# Reading a minibinder interface on a LysR substrate-binding domain

The target is a LysR family substrate-binding domain-containing protein from Actinomycetes, possibly just one domain of it: MTGSETSPSFRLAYVPGVTPTKWVRTWNERLPDIPLTLVPVTPAEAPAVLRDGGADAGLVRLPVDRTYFSAIPLYTETTVVVAPKDHLVAAADEVTAEDLADDIVLHPLDDVLAWEQRPGLPARERPATTADAIELVAAGIGLLVVPQSLARLHHRKDLTYRPVVEAPESGVALAWPEERTTDMVEDF

The starting design is a helical minibinder of 64 residues: SRSREELRKMLEEAKENPKEYIAKYSSEKLYKAFENGDEDEAIDELIFLAIQMYLELLRELEKQ

The site combines a helical face of the target, carrying Lys22, Trp23, Trp27 and Arg30, with strands that present Phe10, Ser70 through Tyr75, Leu174 and Trp176. Target residues Arg180 through Val185 form one edge. The binder lays its fourth helix across the mostly hydrophobic middle, while its first two helices meet the flank.

Every structure and binding outcome here is predicted by computation, and none has been measured. Each round edits the incumbent, meaning the best design so far.

## The first and fourth helices

Round 1 tries K15E+A50V, which scores below the starting design and is dropped. Originally, binder Lys15 rests against target Ala71, and binder Ala50 against target Leu174. The variant cannot be placed reliably on the target, so there are no new contacts to distinguish the charge reversal from the added bulk.

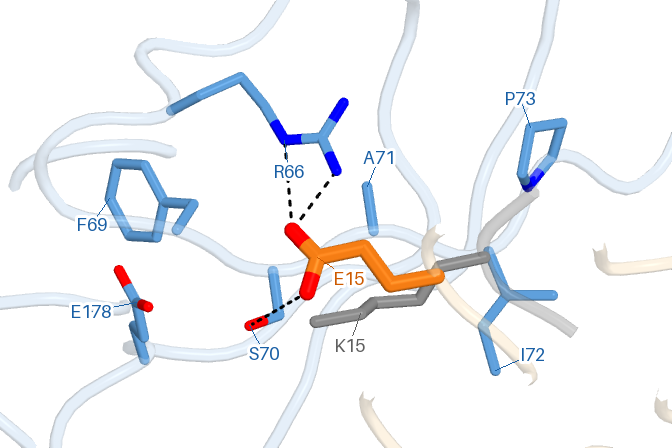
K15E near target Ser70, Ala71 and Ile72, with the old side chain in gray, the new one in orange and target residues in blue. Each close-up shows one of several predicted models, with close polar atoms joined by dashes; only those that persist from model to model count as bonds in the text.

In round 2, F48I+L55F+L57V is expected to hurt, so the starting design stays. Binder Phe48 had covered target Trp23, Thr26 and Trp27, binder Leu55 met target Phe10, and binder Leu57 met target Thr181 and Met184. All three side chains remain hydrophobic, but the binding geometry becomes uncertain, and no single edit can be blamed.

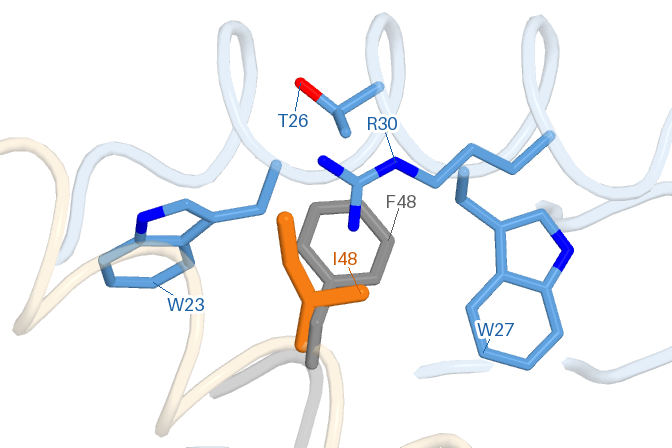
F48I beside target Trp23, Thr26, Trp27 and Arg30.

R8D+K15L+Q52Y, in round 3, also scores below the incumbent and is discarded. It replaces binder Arg8, which touched target Val185, along with binder Lys15 on target Ala71 and binder Gln52, which had no consistent partner. Without a dependable model of the new complex, the cause stays open.

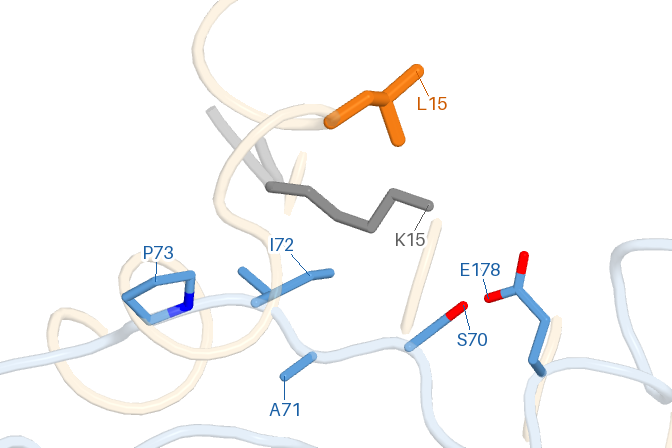
K15L, laid onto the earlier design's pose, near target Ser70, Ala71 and Ile72.

Round 4 makes K15Q alone, and it is expected to help. Where the lysine touched only target Ala71, binder Gln15 lies along target Ser70, Ala71 and Ile72 and hydrogen-bonds to the Ala71 backbone. A neutral amide can both donate and accept hydrogen bonds, which probably suits this accessible piece of strand. Binder Leu55 also picks up target Trp27. K15Q is carried forward.

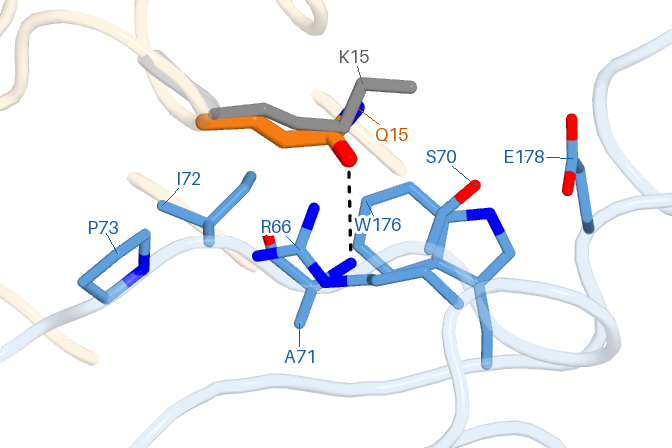
K15Q alongside target Ser70, Ala71, Ile72 and Trp176.

## Along the fourth helix

With A50Y, round 5 scores below the incumbent, and the alanine stays. Binder Ala50 sat against target Ile72 and Leu174, whereas the tyrosine touches target Ile72 and Leu74. The helix probably lies too close to the strands here to house a large ring comfortably. That would fit round 1 too, though A50V was not tested alone.

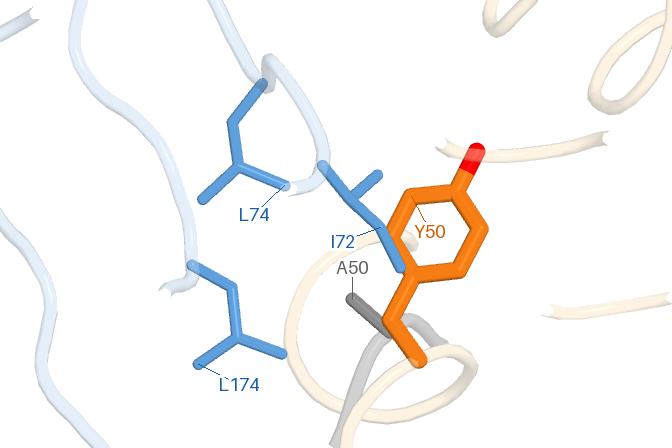
A50Y among target Ile72, Leu74 and Leu174.

Round 6 combines F48I+L58D and scores far below the incumbent. In the incumbent, binder Phe48 contacts target Trp27, Arg30 and Leu31, and binder Leu58 leans on target Arg180. An aspartate near an arginine may look attractive, but it gives up the nonpolar surface that can lie along the arginine's stem. No trustworthy pose emerges to show which edit matters, and neither is kept.

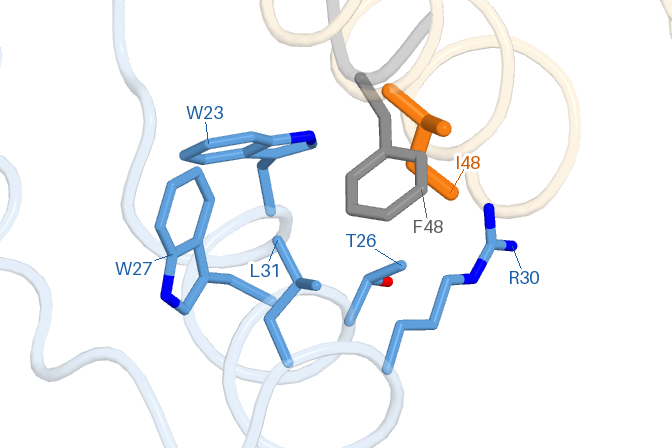
F48I, superimposed on the earlier design's pose, with target Trp27, Arg30 and Leu31.

I47V+L57V is expected to help in round 7, and the pair enters the incumbent. Binder Ile47 touched target Trp23 and Leu59, and the smaller valine keeps both while adding target Leu74 and Tyr75. Binder residue 57 lets go of target Thr181. Among other shifts, binder Asp44 trades packing against target Trp23 for a salt bridge with target Lys22, and binder Ala50 eases away from the strands. The helix seems to settle differently, although this round cannot divide the credit.

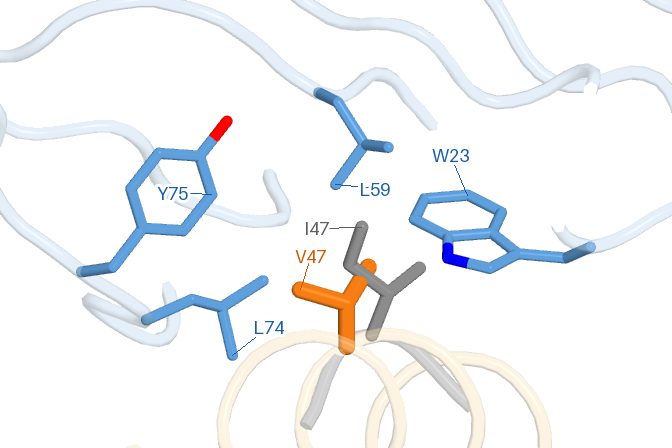
I47V with target Trp23, Leu59, Leu74 and Tyr75.

Round 8 tests L55F by itself, which scores above the incumbent and is adopted. Binder Phe55 has the same partners as the leucine, target Phe10, Trp27 and Ile34, so its broad ring plausibly fills this aromatic patch better. Binder Asp44 also gains a hydrogen bond to target Trp23, while some packing elsewhere lapses. L55F was part of the losing set in round 2, which shows why a failed combination is weak evidence against any one member.

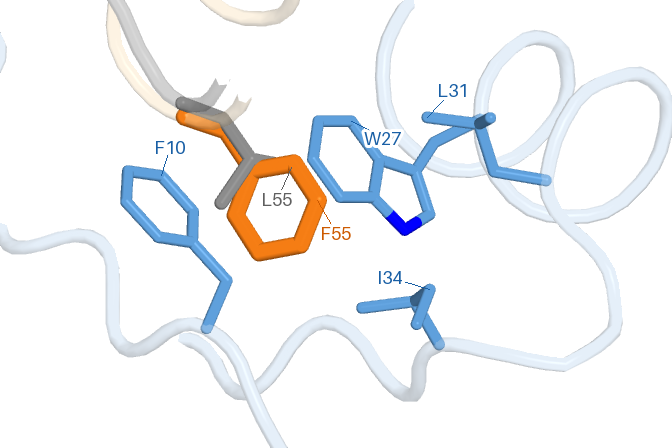
L55F next to target Phe10, Trp27, Leu31 and Ile34.

In round 9, A50K+Q52M is expected to hurt badly and is rejected. Binder Ala50 only grazed target Ile72, Leu74 and Leu174, and binder Gln52 touched target Leu31. The variant has no well-defined placement. Forcing a long, charged lysine into a tight hydrophobic gap is a reasonable suspect, given the other replacements of Ala50, but the methionine may contribute.

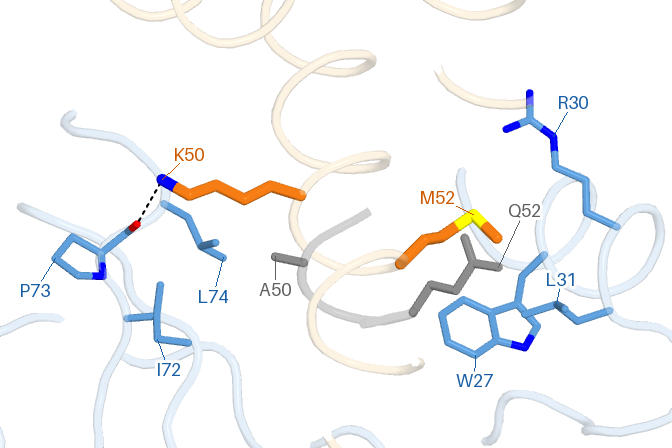
A50K+Q52M with target Trp27, Arg30, Leu31, Ile72 and Leu74.

Round 10 restores isoleucine with V47I and scores below the incumbent. Binder Ile47 keeps the valine's contacts with target Trp23, Leu74 and Tyr75 and adds target Leu59, but binder Asp44 loses its hydrogen bond to target Trp23. The extra carbon may nudge the helix enough to cost more than the added packing returns. Valine stays, and this suggests it contributed in round 7.

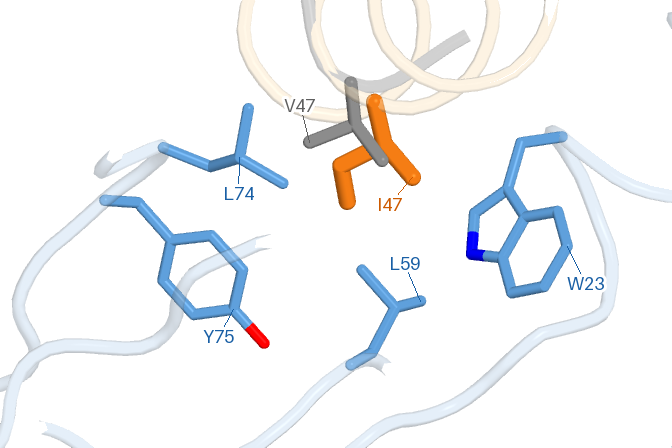
V47I amid target Trp23, Leu59, Leu74 and Tyr75.

## The rim of the interface

R8L+E12K+K29P scores above the incumbent in round 11, and all three edits go forward. Binder Arg8 by now only brushed target Thr181 and Thr182, whereas the leucine sits against target Thr181 and Asp183. Binder Arg4 gains a hydrogen bond to the backbone of target Thr182. K29P removes a positive charge near target Arg30, and neither the proline nor either version of binder residue 12 holds a steady contact. Closer packing and reduced repulsion are both plausible, and the round does not separate them.

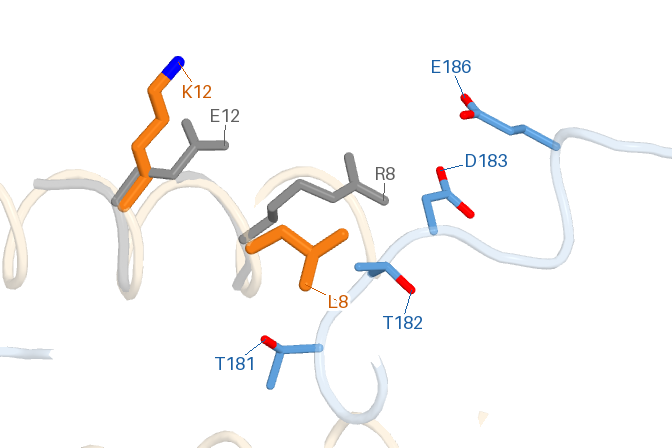
R8L+E12K shown with target Thr181, Thr182, Asp183 and Glu186.

## The aromatic core and its neighbors

Round 12 brings P18L+Y54V, which scores far below the incumbent and is dropped. Binder Tyr54 spanned target Phe10, Ala57, Leu174 and Trp176 and hydrogen-bonded to the backbone of target Asp56. Of these, valine reaches only Leu174 and Trp176. Binder Leu18 keeps the proline's contact with target Ile72 but loses target Pro73, and binder Ile43 comes off target Tyr75. The missing ring probably leaves a hollow, though the proline edit could share the blame.

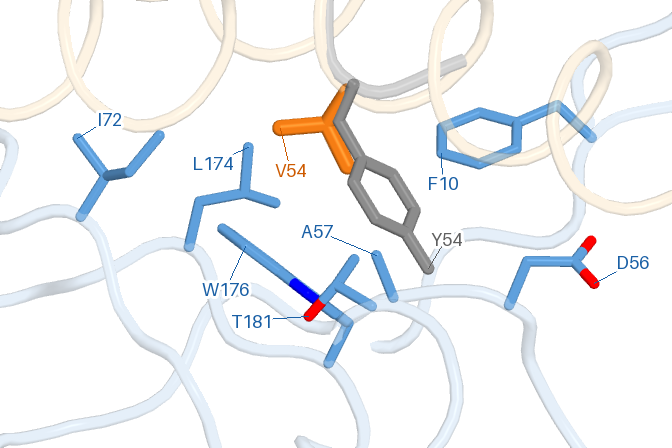
Y54V near target Phe10, Asp56, Ala57, Leu174 and Trp176.

For F48I+Y54F, round 13 scores about level with the incumbent, which stays. Binder Phe54 retains the tyrosine's packing without its backbone hydrogen bond. Binder Ile48 touches target Trp23 and Thr26, where the phenylalanine touched target Thr26, Trp27 and Arg30. Unless the edits offset each other, the ring at position 54 matters more than its hydroxyl. F48I also looks tolerable here, which casts suspicion on L58D in round 6, albeit in a different background.

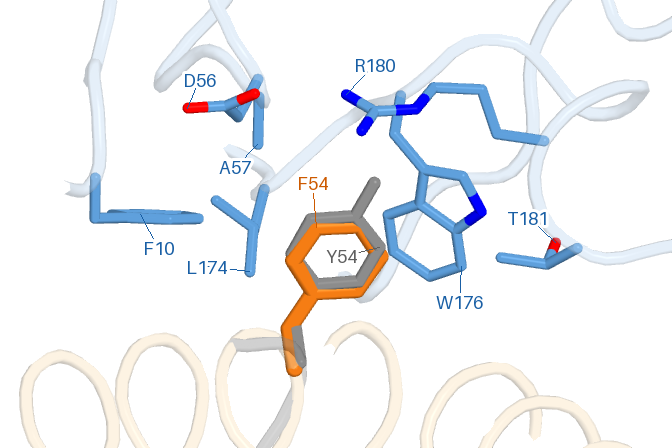
Y54F surrounded by target Phe10, Asp56, Ala57, Leu174 and Trp176.

Q52E, the sole edit of round 14, is expected to hurt a great deal, so glutamine remains. Binder Gln52 only skimmed target Trp27 and Leu31, and the glutamate skims those plus target Arg30, without forming a salt bridge. Farther away, binder Arg4 loses its hydrogen bond to target Thr182, and binder Gln15 loses target Ser70. These changes do not readily explain so large a drop. One possibility is the cost of partly shielding an unpaired charge from water.

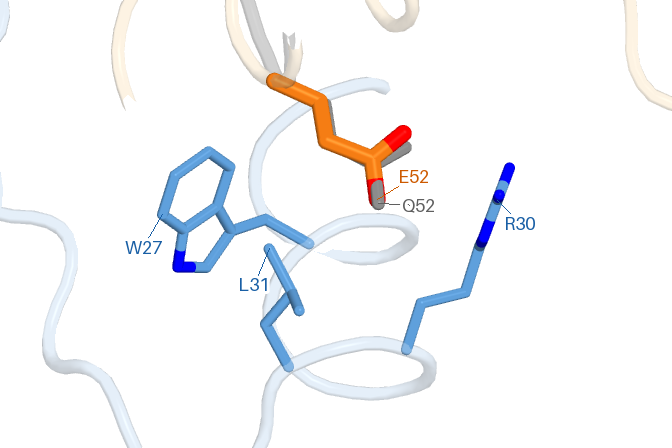
Q52E by target Trp27, Arg30 and Leu31.

Round 15 applies V47I to the current incumbent, and it again scores below. This time both side chains touch the same target residues, Trp23, Leu74 and Tyr75, yet the hydrogen bond from binder Asp44 to target Trp23 disappears once more. The repeat supports the inference that extra bulk here disturbs a neighboring polar contact. Binder Val47 is retained.

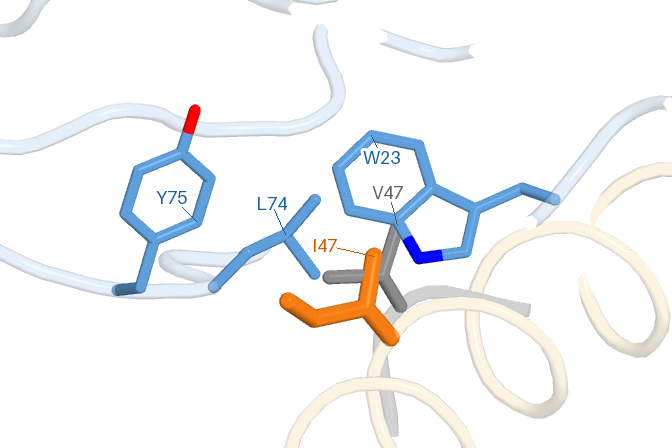
V47I against target Trp23, Leu74 and Tyr75.

## The interface as a whole

The best design is the incumbent from round 11, which carries R8L+E12K+K15Q+K29P+I47V+L55F+L57V. It scores far above the start, and its interface is predicted with confidence.

Its sequence is: SRSREELLKMLKEAQENPKEYIAKYSSEPLYKAFENGDEDEAIDELVFLAIQMYFEVLRELEKQ

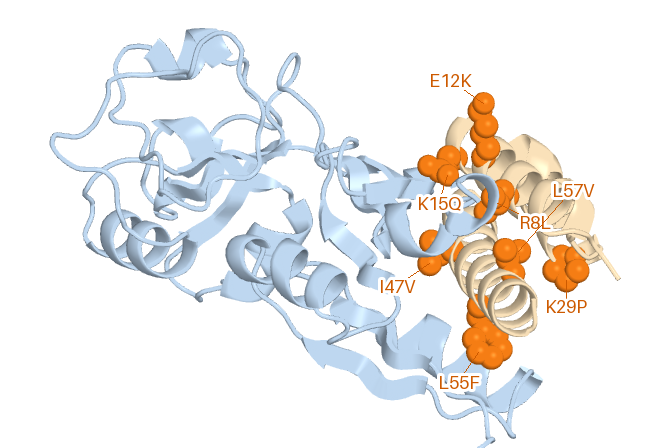
The whole final complex, with the target in pale blue, the binder in pale orange and side chains that differ from the start as orange spheres.

The predictions favor a hydrophobic fourth helix with side chains sized to their surroundings. Aromatic rings at binder positions 54 and 55, together with Ile51, cover the surface formed by target Phe10, Trp27, Leu174 and Trp176. Tyrosine or phenylalanine appears to serve at binder position 54, and phenylalanine or isoleucine at 48. Smaller residues are favored nearby, with valine at 47 and alanine at 50.

Around that core, the models favor polar groups with specific partners: binder Gln15 on the backbone of target Ala71, and binder Asp44 with target Lys22 and Trp23. Binder Arg4, Glu45 and Glu62 form modelled salt bridges with target Asp183, Arg30 and Arg180 respectively, though no edit tests them. Binder Leu8, Pro18, Pro29 and Leu58 are supported only by rounds with combined edits.

On the binder, the predictions argue most directly against glutamate at 52, a bulky residue at 50 and isoleucine at 47. With less certainty, they also disfavor losing the ring at 54 or putting an aspartate at 58.